Target, a stage V sporulation protein G-like protein from Fibrobacter (possibly a single domain of it): MTNVQVFPFKEGANLGHMKGLATIVLNDQIQIRGLRVMDGENGMFVGYPIDTFYKGEDYRTVCLPITRQLREHIENCVLEKYQAAVA

Starting design, a 66-residue minibinder: SLFASLSSDEQLDFLQDRMEEAAEAAVAAVRAKAGGGGASKRQLDRARFRVFDRFKDMIYDVMDSQ

In silico complex, binder last:
Amino acid sequence: MTNVQVFPFKEGANLGHMKGLATIVLNDQIQIRGLRVMDGENGMFVGYPIDTFYKGEDYRTVCLPITRQLREHIENCVLEKYQAAVA
Amino acid sequence: SLFASLSSDEQLDFLQDRMEEAAEAAVAAVRAKAGGGGASKRQLDRARFRVFDRFKDMIYDVMDSQ
Repeated sequence: MTNVQVFPFKEGANLGHMKGLATIVLNDQIQIRGLRVMDGENGMFVGYPIDTFYKGEDYRTVCLPITRQLREHIENCVLEKYQAAVA
Repeated sequence: SLFASLSSDEQLDFLQDRMEEAAEAAVAAVRAKAGGGGASKRQLDRARFRVFDRFKDMIYDVMDSQ
């Protein structure tokens, strides 16, 4: 059971590719905050939480799905909720 | 305070507006520093992310209070 909450940014917001903020709860057991709804060149995707204390050139994620099955599940759930919120 | 008297929807709208204003200012500052050659997409995305990061916890606090 995956619960999703999405806060869509307003249309025309000057936040670049970031279109919304999301939170998920996997199996009623683990909450992941800081997910971003992203609008990239090849379609929409989910951006995963970034370590904000790291000041290097490369961003470093602190939480991400490591299997294709879970990655696709999260993206499907989050993007479906986003599309419903903006419809 | 005035913010505390707003509904949750009004609080989210207020935070969104402040975040958009901050993002616009951050992007303008990065572009001004880059000069005529222009800021890279990566530089602009980083500026926007920093603003988003400043506001996200306040947005979560409002959403959690619903």

The site is a stretch of β-strands and neighbouring loops, which the binder meets with two helices. Helix 1 lies along target F7, F9 and K10 and the loop that follows. Helix 2 crosses target L21, R33 and R36 and reaches a loop at target E57 to Y59. All structures and outcomes here are computed from a model, and although plausible, none has been verified by measurement.

Each variant is made from, and compared with, the reference, meaning the best design so far. Substitutions always refer to the binder.

The first variant, A23S/E24N, is predicted to be advantageous. Both original helix 1 residues only graze the target loop around N14. S23 now packs against target N14 and hydrogen-bonds to its backbone, while N24 and binder R48 also form hydrogen bonds to that residue. Short polar side chains probably suit this loop because it offers polar partners at close range. Both substitutions enter the reference.

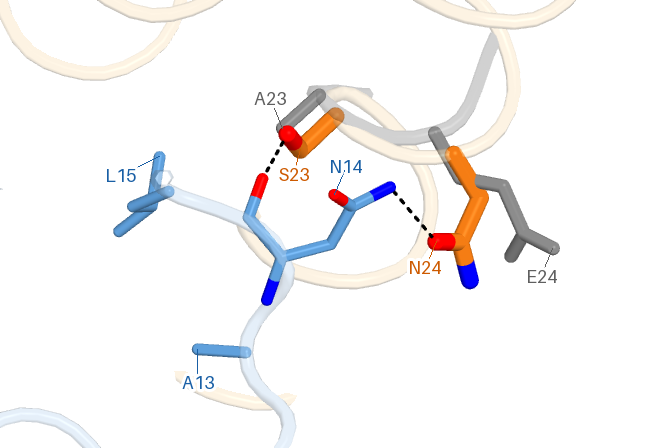
A23S/E24N beside target A13, N14 and L15, with old side chains in gray, new ones in orange and target residues in blue. The close-ups each come from a single predicted structure, whose polar contacts are dashed; the text goes by what most predictions agree on, which may be fewer bonds.

D53V/M63Y, on helix 2, is also predicted to be advantageous. D53 hardly reaches target T52, whereas valine packs against it, plausibly because a nonpolar side chain is easier to shield from water than a carboxylate. Y63 keeps the methionine's contact with target Q5 but not with F7. Either substitution could account for the gain, and both are carried forward.

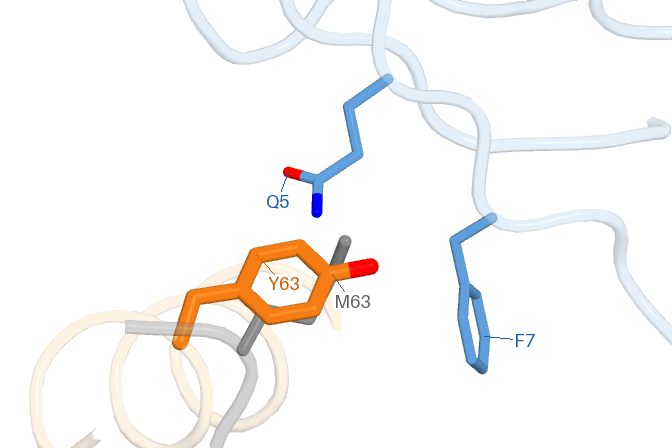
M63Y with target Q5 and F7.

For Q16E/F49D, the prediction is damaging. Q16 hydrogen-bonds to the backbone of target P8 and K10. Glutamate, which lacks the amide's donor group, keeps the bond to K10 but loses P8 and the packing on target F7. D49 forms a salt bridge with target R36, yet gives up an aromatic ring that rested on R36, I50 and Y59. The new charge pair apparently does not repay these losses, and the reference stands.

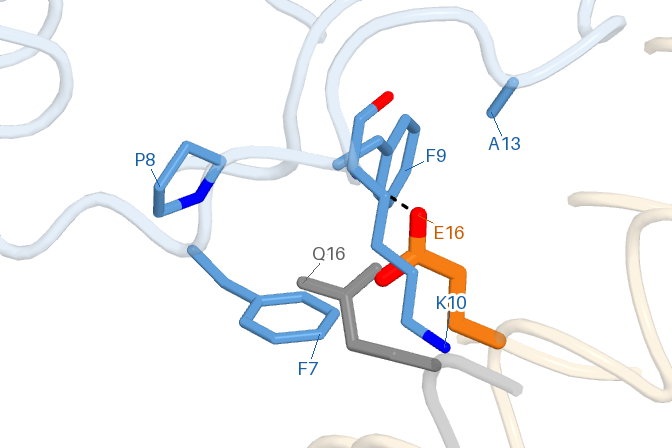
Q16E beside target F7, P8, F9, K10 and A13.

M19I/E20K is predicted to be tolerated, with no clear gain, and is not adopted. Isoleucine covers target F9 and L15 as methionine does. K20 still lies against target G12 and A13 and adds a hydrogen bond to the backbone of E11. Position 20 thus appears to accept either charge.

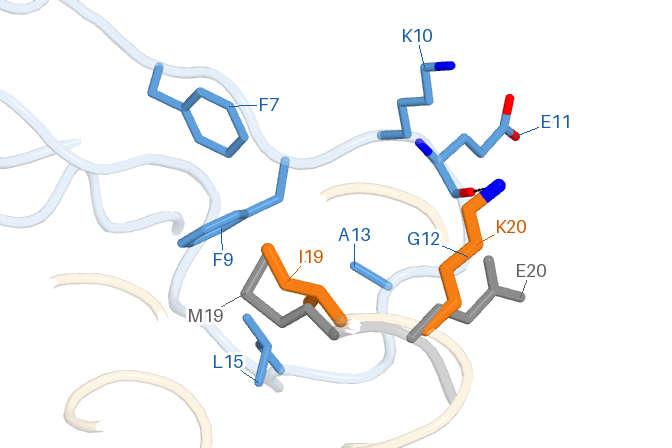
M19I/E20K along target F7, F9, K10 to A13 and L15.

The model predicts L12N/R46A to be severely damaging. L12 packs on target F7, and the polar asparagine makes no lasting contact in its place. R46 only brushes target Y59 in this reference, and alanine loses even that. Uncovering the F7 ring is the likelier cause, though the pair does not separate the effects.

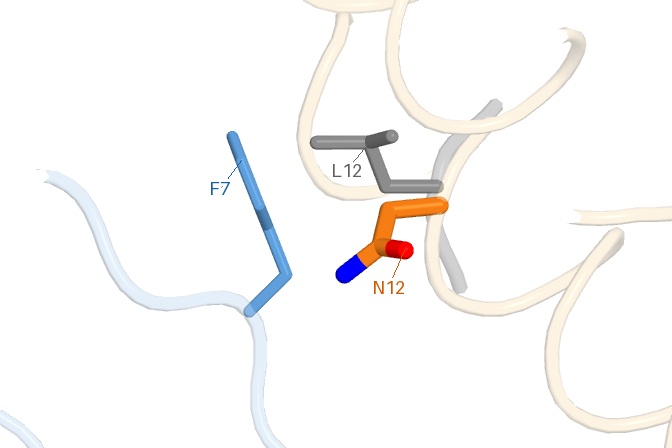
L12N and target F7.

F52W/Y63S is predicted to be highly damaging, and the model cannot place the binder reliably. F52 sits among target F9, M18, L21 and R36, where tryptophan may be too large. Serine, meanwhile, removes the ring that lay on target Q5. Without a dependable structure, both explanations are conjecture.

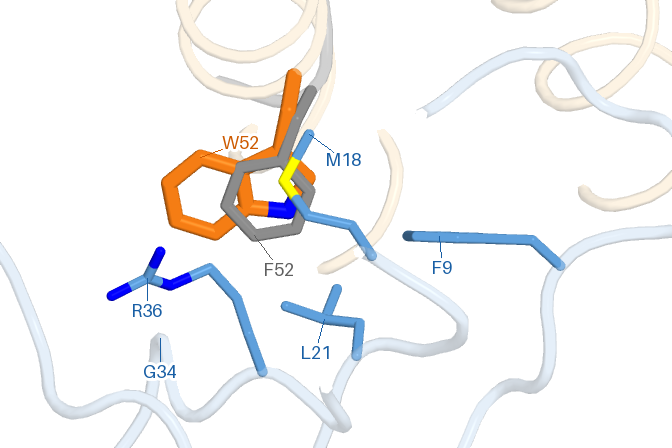
F52W among target F9, M18, L21, G34 and R36.

With F49D/Y60E, the predicted effect is strongly damaging. This time D49 makes no salt bridge and scarcely reaches the target. E60 pairs with target R33 and keeps the contacts with L21 and the G34 backbone, but loses the tyrosine's hydrogen bonds to target T23 and the A22 backbone. These target arginines seem better served by aromatic rings than by opposite charges.

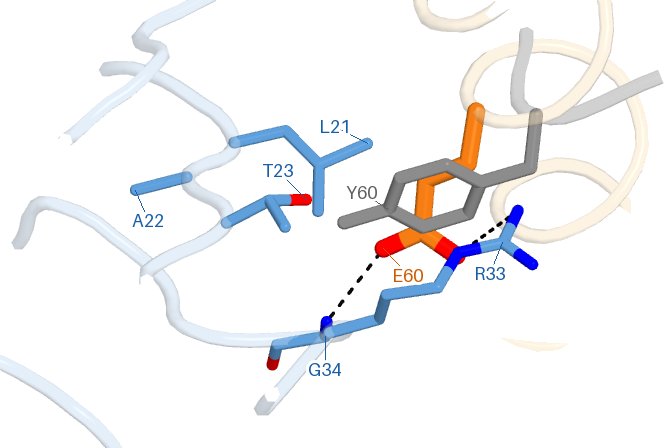
Y60E with target L21, A22, T23, R33 and G34.

D13W/K56D is predicted to be very damaging and leaves the binder's position uncertain. Tryptophan cannot reproduce the salt bridge from D13 to target K10. K56 packs on target L21, presumably through its hydrocarbon stem, and aspartate would bring a charge much closer to that nonpolar surface.

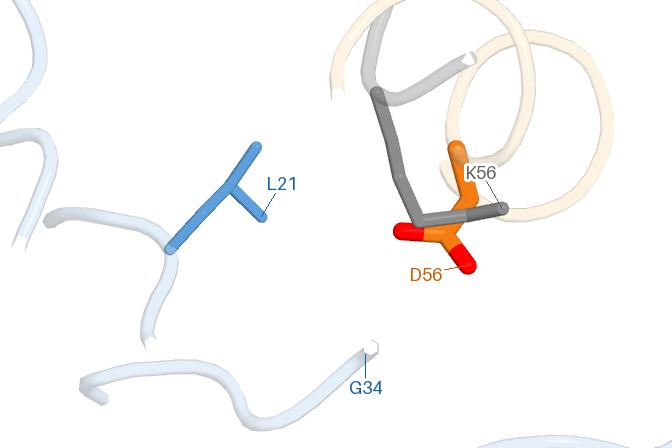
K56D near target L21 and G34.

E20V/K56E is likewise predicted to be severely damaging. V20 touches target L15 instead of G12 and A13, and binder Q16 and S23 lose contacts, suggesting that helix 1 shifts. E56 still packs on target L21, so lost packing there is no explanation. Valine's poor fit to helices or the charge reversal at 56 may contribute.

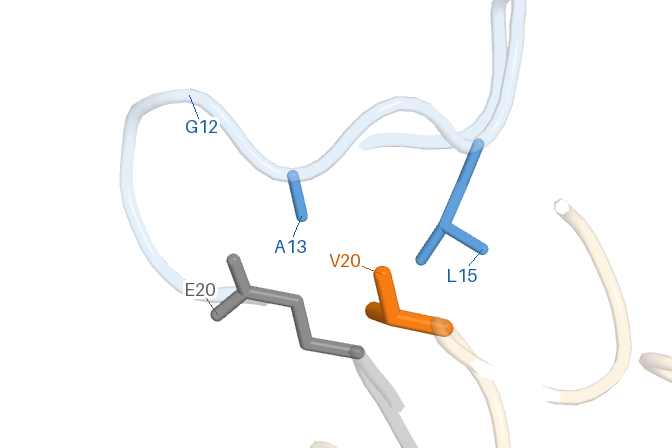
E20V beside target G12, A13 and L15.

The prediction for M19W/V51A is strongly damaging. W19 still contacts target F9 and L15, but alanine is too short to replace V51 against L15. Binder Q16, E20 and S23 also lose contacts. The larger ring may displace helix 1, or the smaller side chain may leave target L15 poorly enclosed.

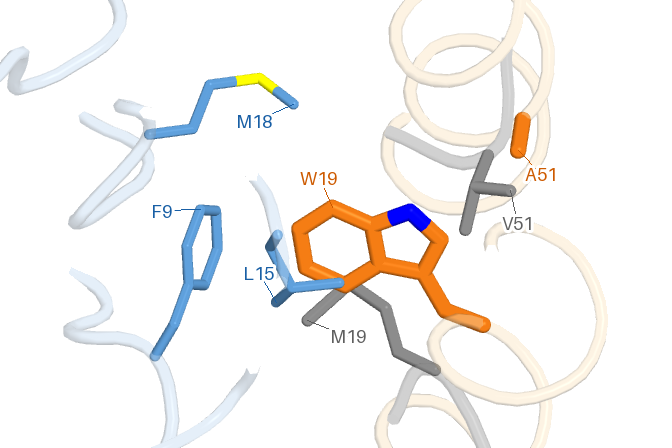
M19W/V51A around target F9, L15 and M18.

L12W/R42E is predicted to be highly damaging, with no trustworthy arrangement of the complex. Tryptophan may not fit where leucine meets target F7. R42 makes only a glancing contact with target E57 here, but a glutamate could be repelled by that acidic loop.

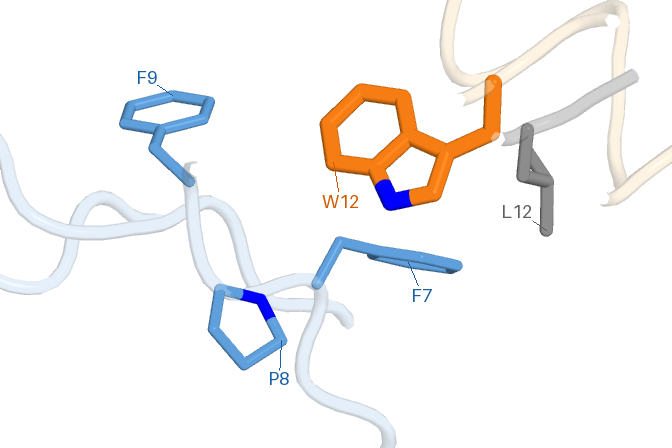
L12W beside target F7, P8 and F9.

Q16K/F52L is predicted to be advantageous. K16 gives up the glutamine's backbone hydrogen bonds and packs along target F7 and P8. L52 keeps the contacts with target F9, L21 and R36, losing M18. Target K10 trades its salt bridge with binder D13 for one with E20. The smaller leucine may let the helices settle differently, though the contacts do not show which substitution brings the gain. This variant becomes the reference.

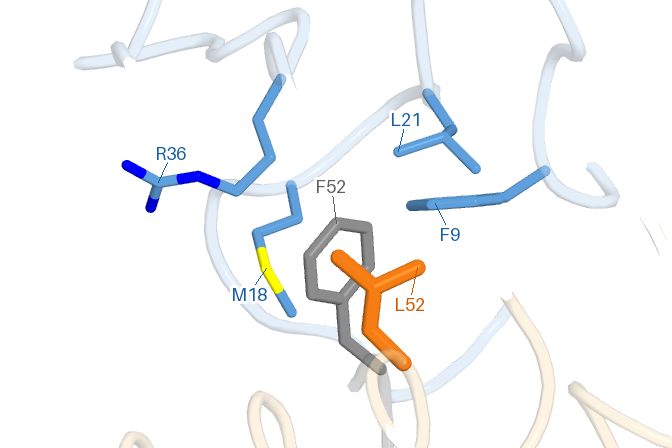
F52L among target F9, M18, L21 and R36.

K56F/Y60E is predicted to be severely damaging. F56 packs on target L21, R33 and G34, a broader footprint than the lysine's. E60 again forms a salt bridge with target R33, but loses L21 and the G34 backbone bond, and binder L52 also leaves L21. A ring at 56 apparently cannot stand in for Y60, and may itself crowd the site.

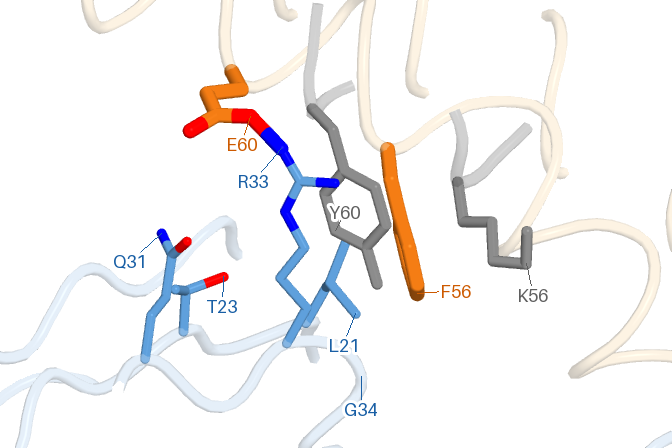
K56F/Y60E with target L21, T23, Q31, R33 and G34.

In the model, R46Q/F49Y is tolerated, without improving on the reference. Q46 drops the arginine's hydrogen bond to the backbone of target E57. Y49 stays on target I50 and exchanges Y59 for R36. Set beside the aspartate variants, this suggests that position 49 favors a ring, with or without a hydroxyl.

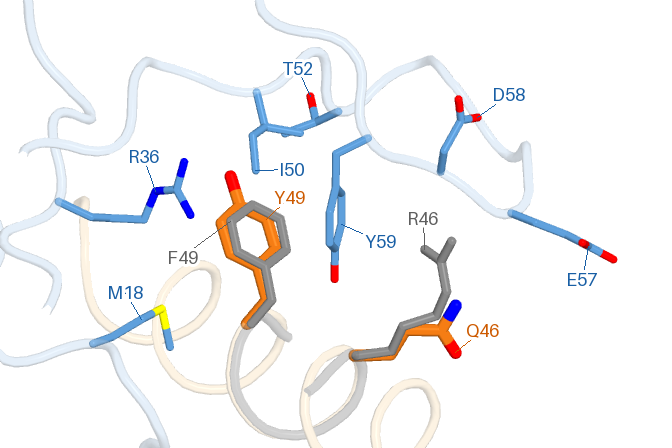
R46Q/F49Y with target M18, R36, I50, T52 and E57 to Y59.

K41L/I59Y is predicted to be strongly damaging. K41 only skims target H17, so leucine has little contact to lose. I59 packs on target F7 and L21, whereas the tyrosine meets F9 instead, and binder L12 and K16 both leave F7. The bulky ring probably disturbs the packing of both helices around that residue.

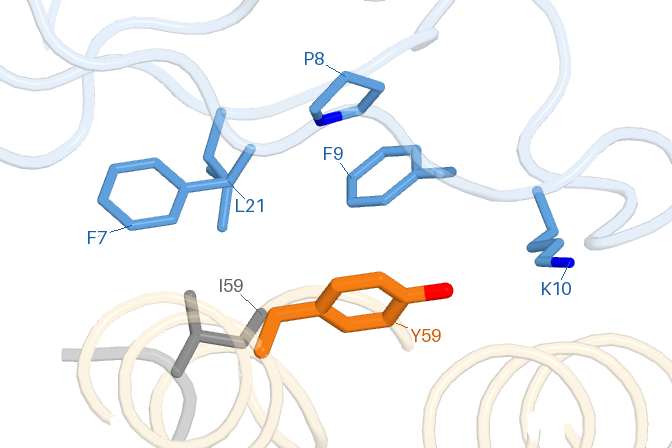
I59Y with target F7 to K10 and L21.

The predicted effect of L52M/I59K is very damaging, and no reliable binding geometry emerges. Methionine remains nonpolar against target F9 and L21, although it is more flexible than leucine. Lysine would put a charge between target F7 and L21, which makes it the more suspect substitution.

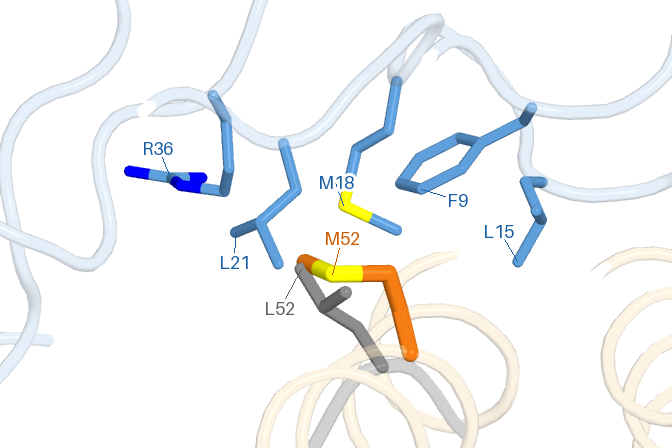
L52M, laid onto the reference's pose, with target F9, L15, M18, L21 and R36.

S23T/Y63T is predicted to be damaging. Binder T23 still packs on target N14 and L15 but loses the backbone hydrogen bond, perhaps because its methyl group restricts the hydroxyl's orientation. In this reference Y63 covers target Q5 and F7 and hydrogen-bonds to the V6 backbone, while threonine hardly reaches even Q5. Either loss could matter.

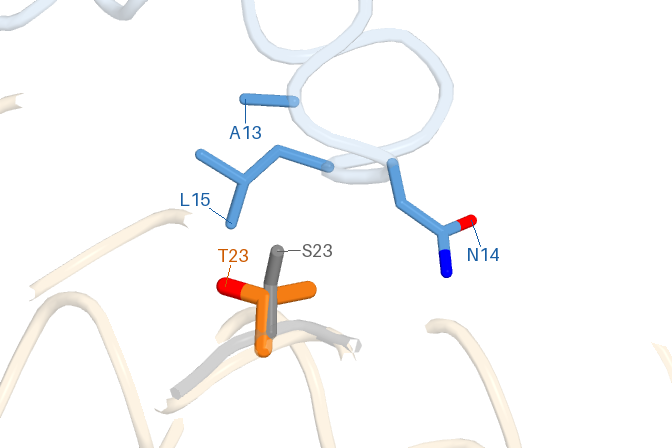
S23T beside target A13, N14 and L15.

E20L/R42Q is predicted to be tolerated, and the reference is retained. L20 keeps the packing on target K10 and A13 without the salt bridge. Q42 gives up the arginine's bonds to target D58 and the E57 backbone. These charge pairs seem to add little, as is common where water competes for them.

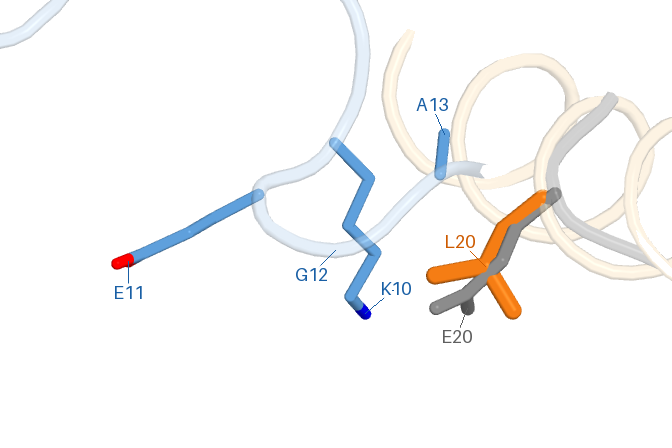
E20L with target K10, E11, G12 and A13.

The best design carries Q16K/A23S/E24N/F52L/D53V/M63Y. It is predicted to be far better than the start, with a confidently modelled interface.

Its sequence is: SLFASLSSDEQLDFLKDRMEEASNAAVAAVRAKAGGGGASKRQLDRARFRVLVRFKDMIYDVYDSQ

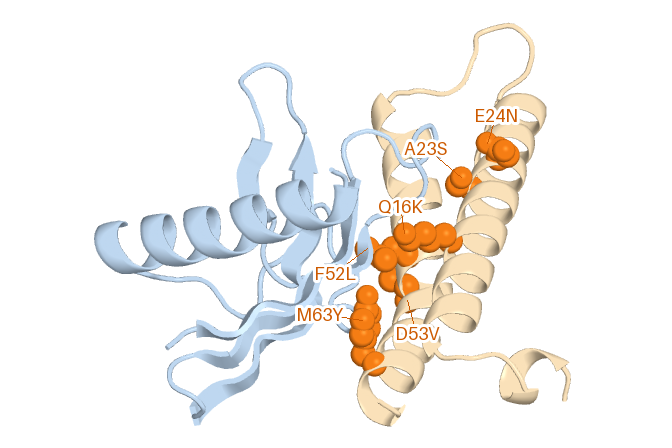
The whole final complex, with the target in pale blue, the binder in pale orange and side chains that differ from the start as orange spheres.

Because substitutions came in pairs, preferences at single positions are inferences. The predictions favor medium-sized aliphatic side chains over the nonpolar patch of target F7, F9 and L21, supplied by binder L12, L52 and I59, with methionine or isoleucine at 19 and valine at 51 toward target L15. Around this core they favor aromatic rings: phenylalanine or tyrosine at 49 on target I50, Y60 across target L21 and R33, and Y63 by target Q5. The target's N14 loop suits a small hydrogen-bonding residue such as S23, and the best design has lysine at both 16 and 56.

Positions 20, 42 and 46 appear more permissive, each accepting an uncharged replacement. The predictions argue against bulkier rings or new charges in the core, against short side chains at 63, and against trading the aromatics at 49 and 60 for acids, even when a salt bridge to a target arginine results.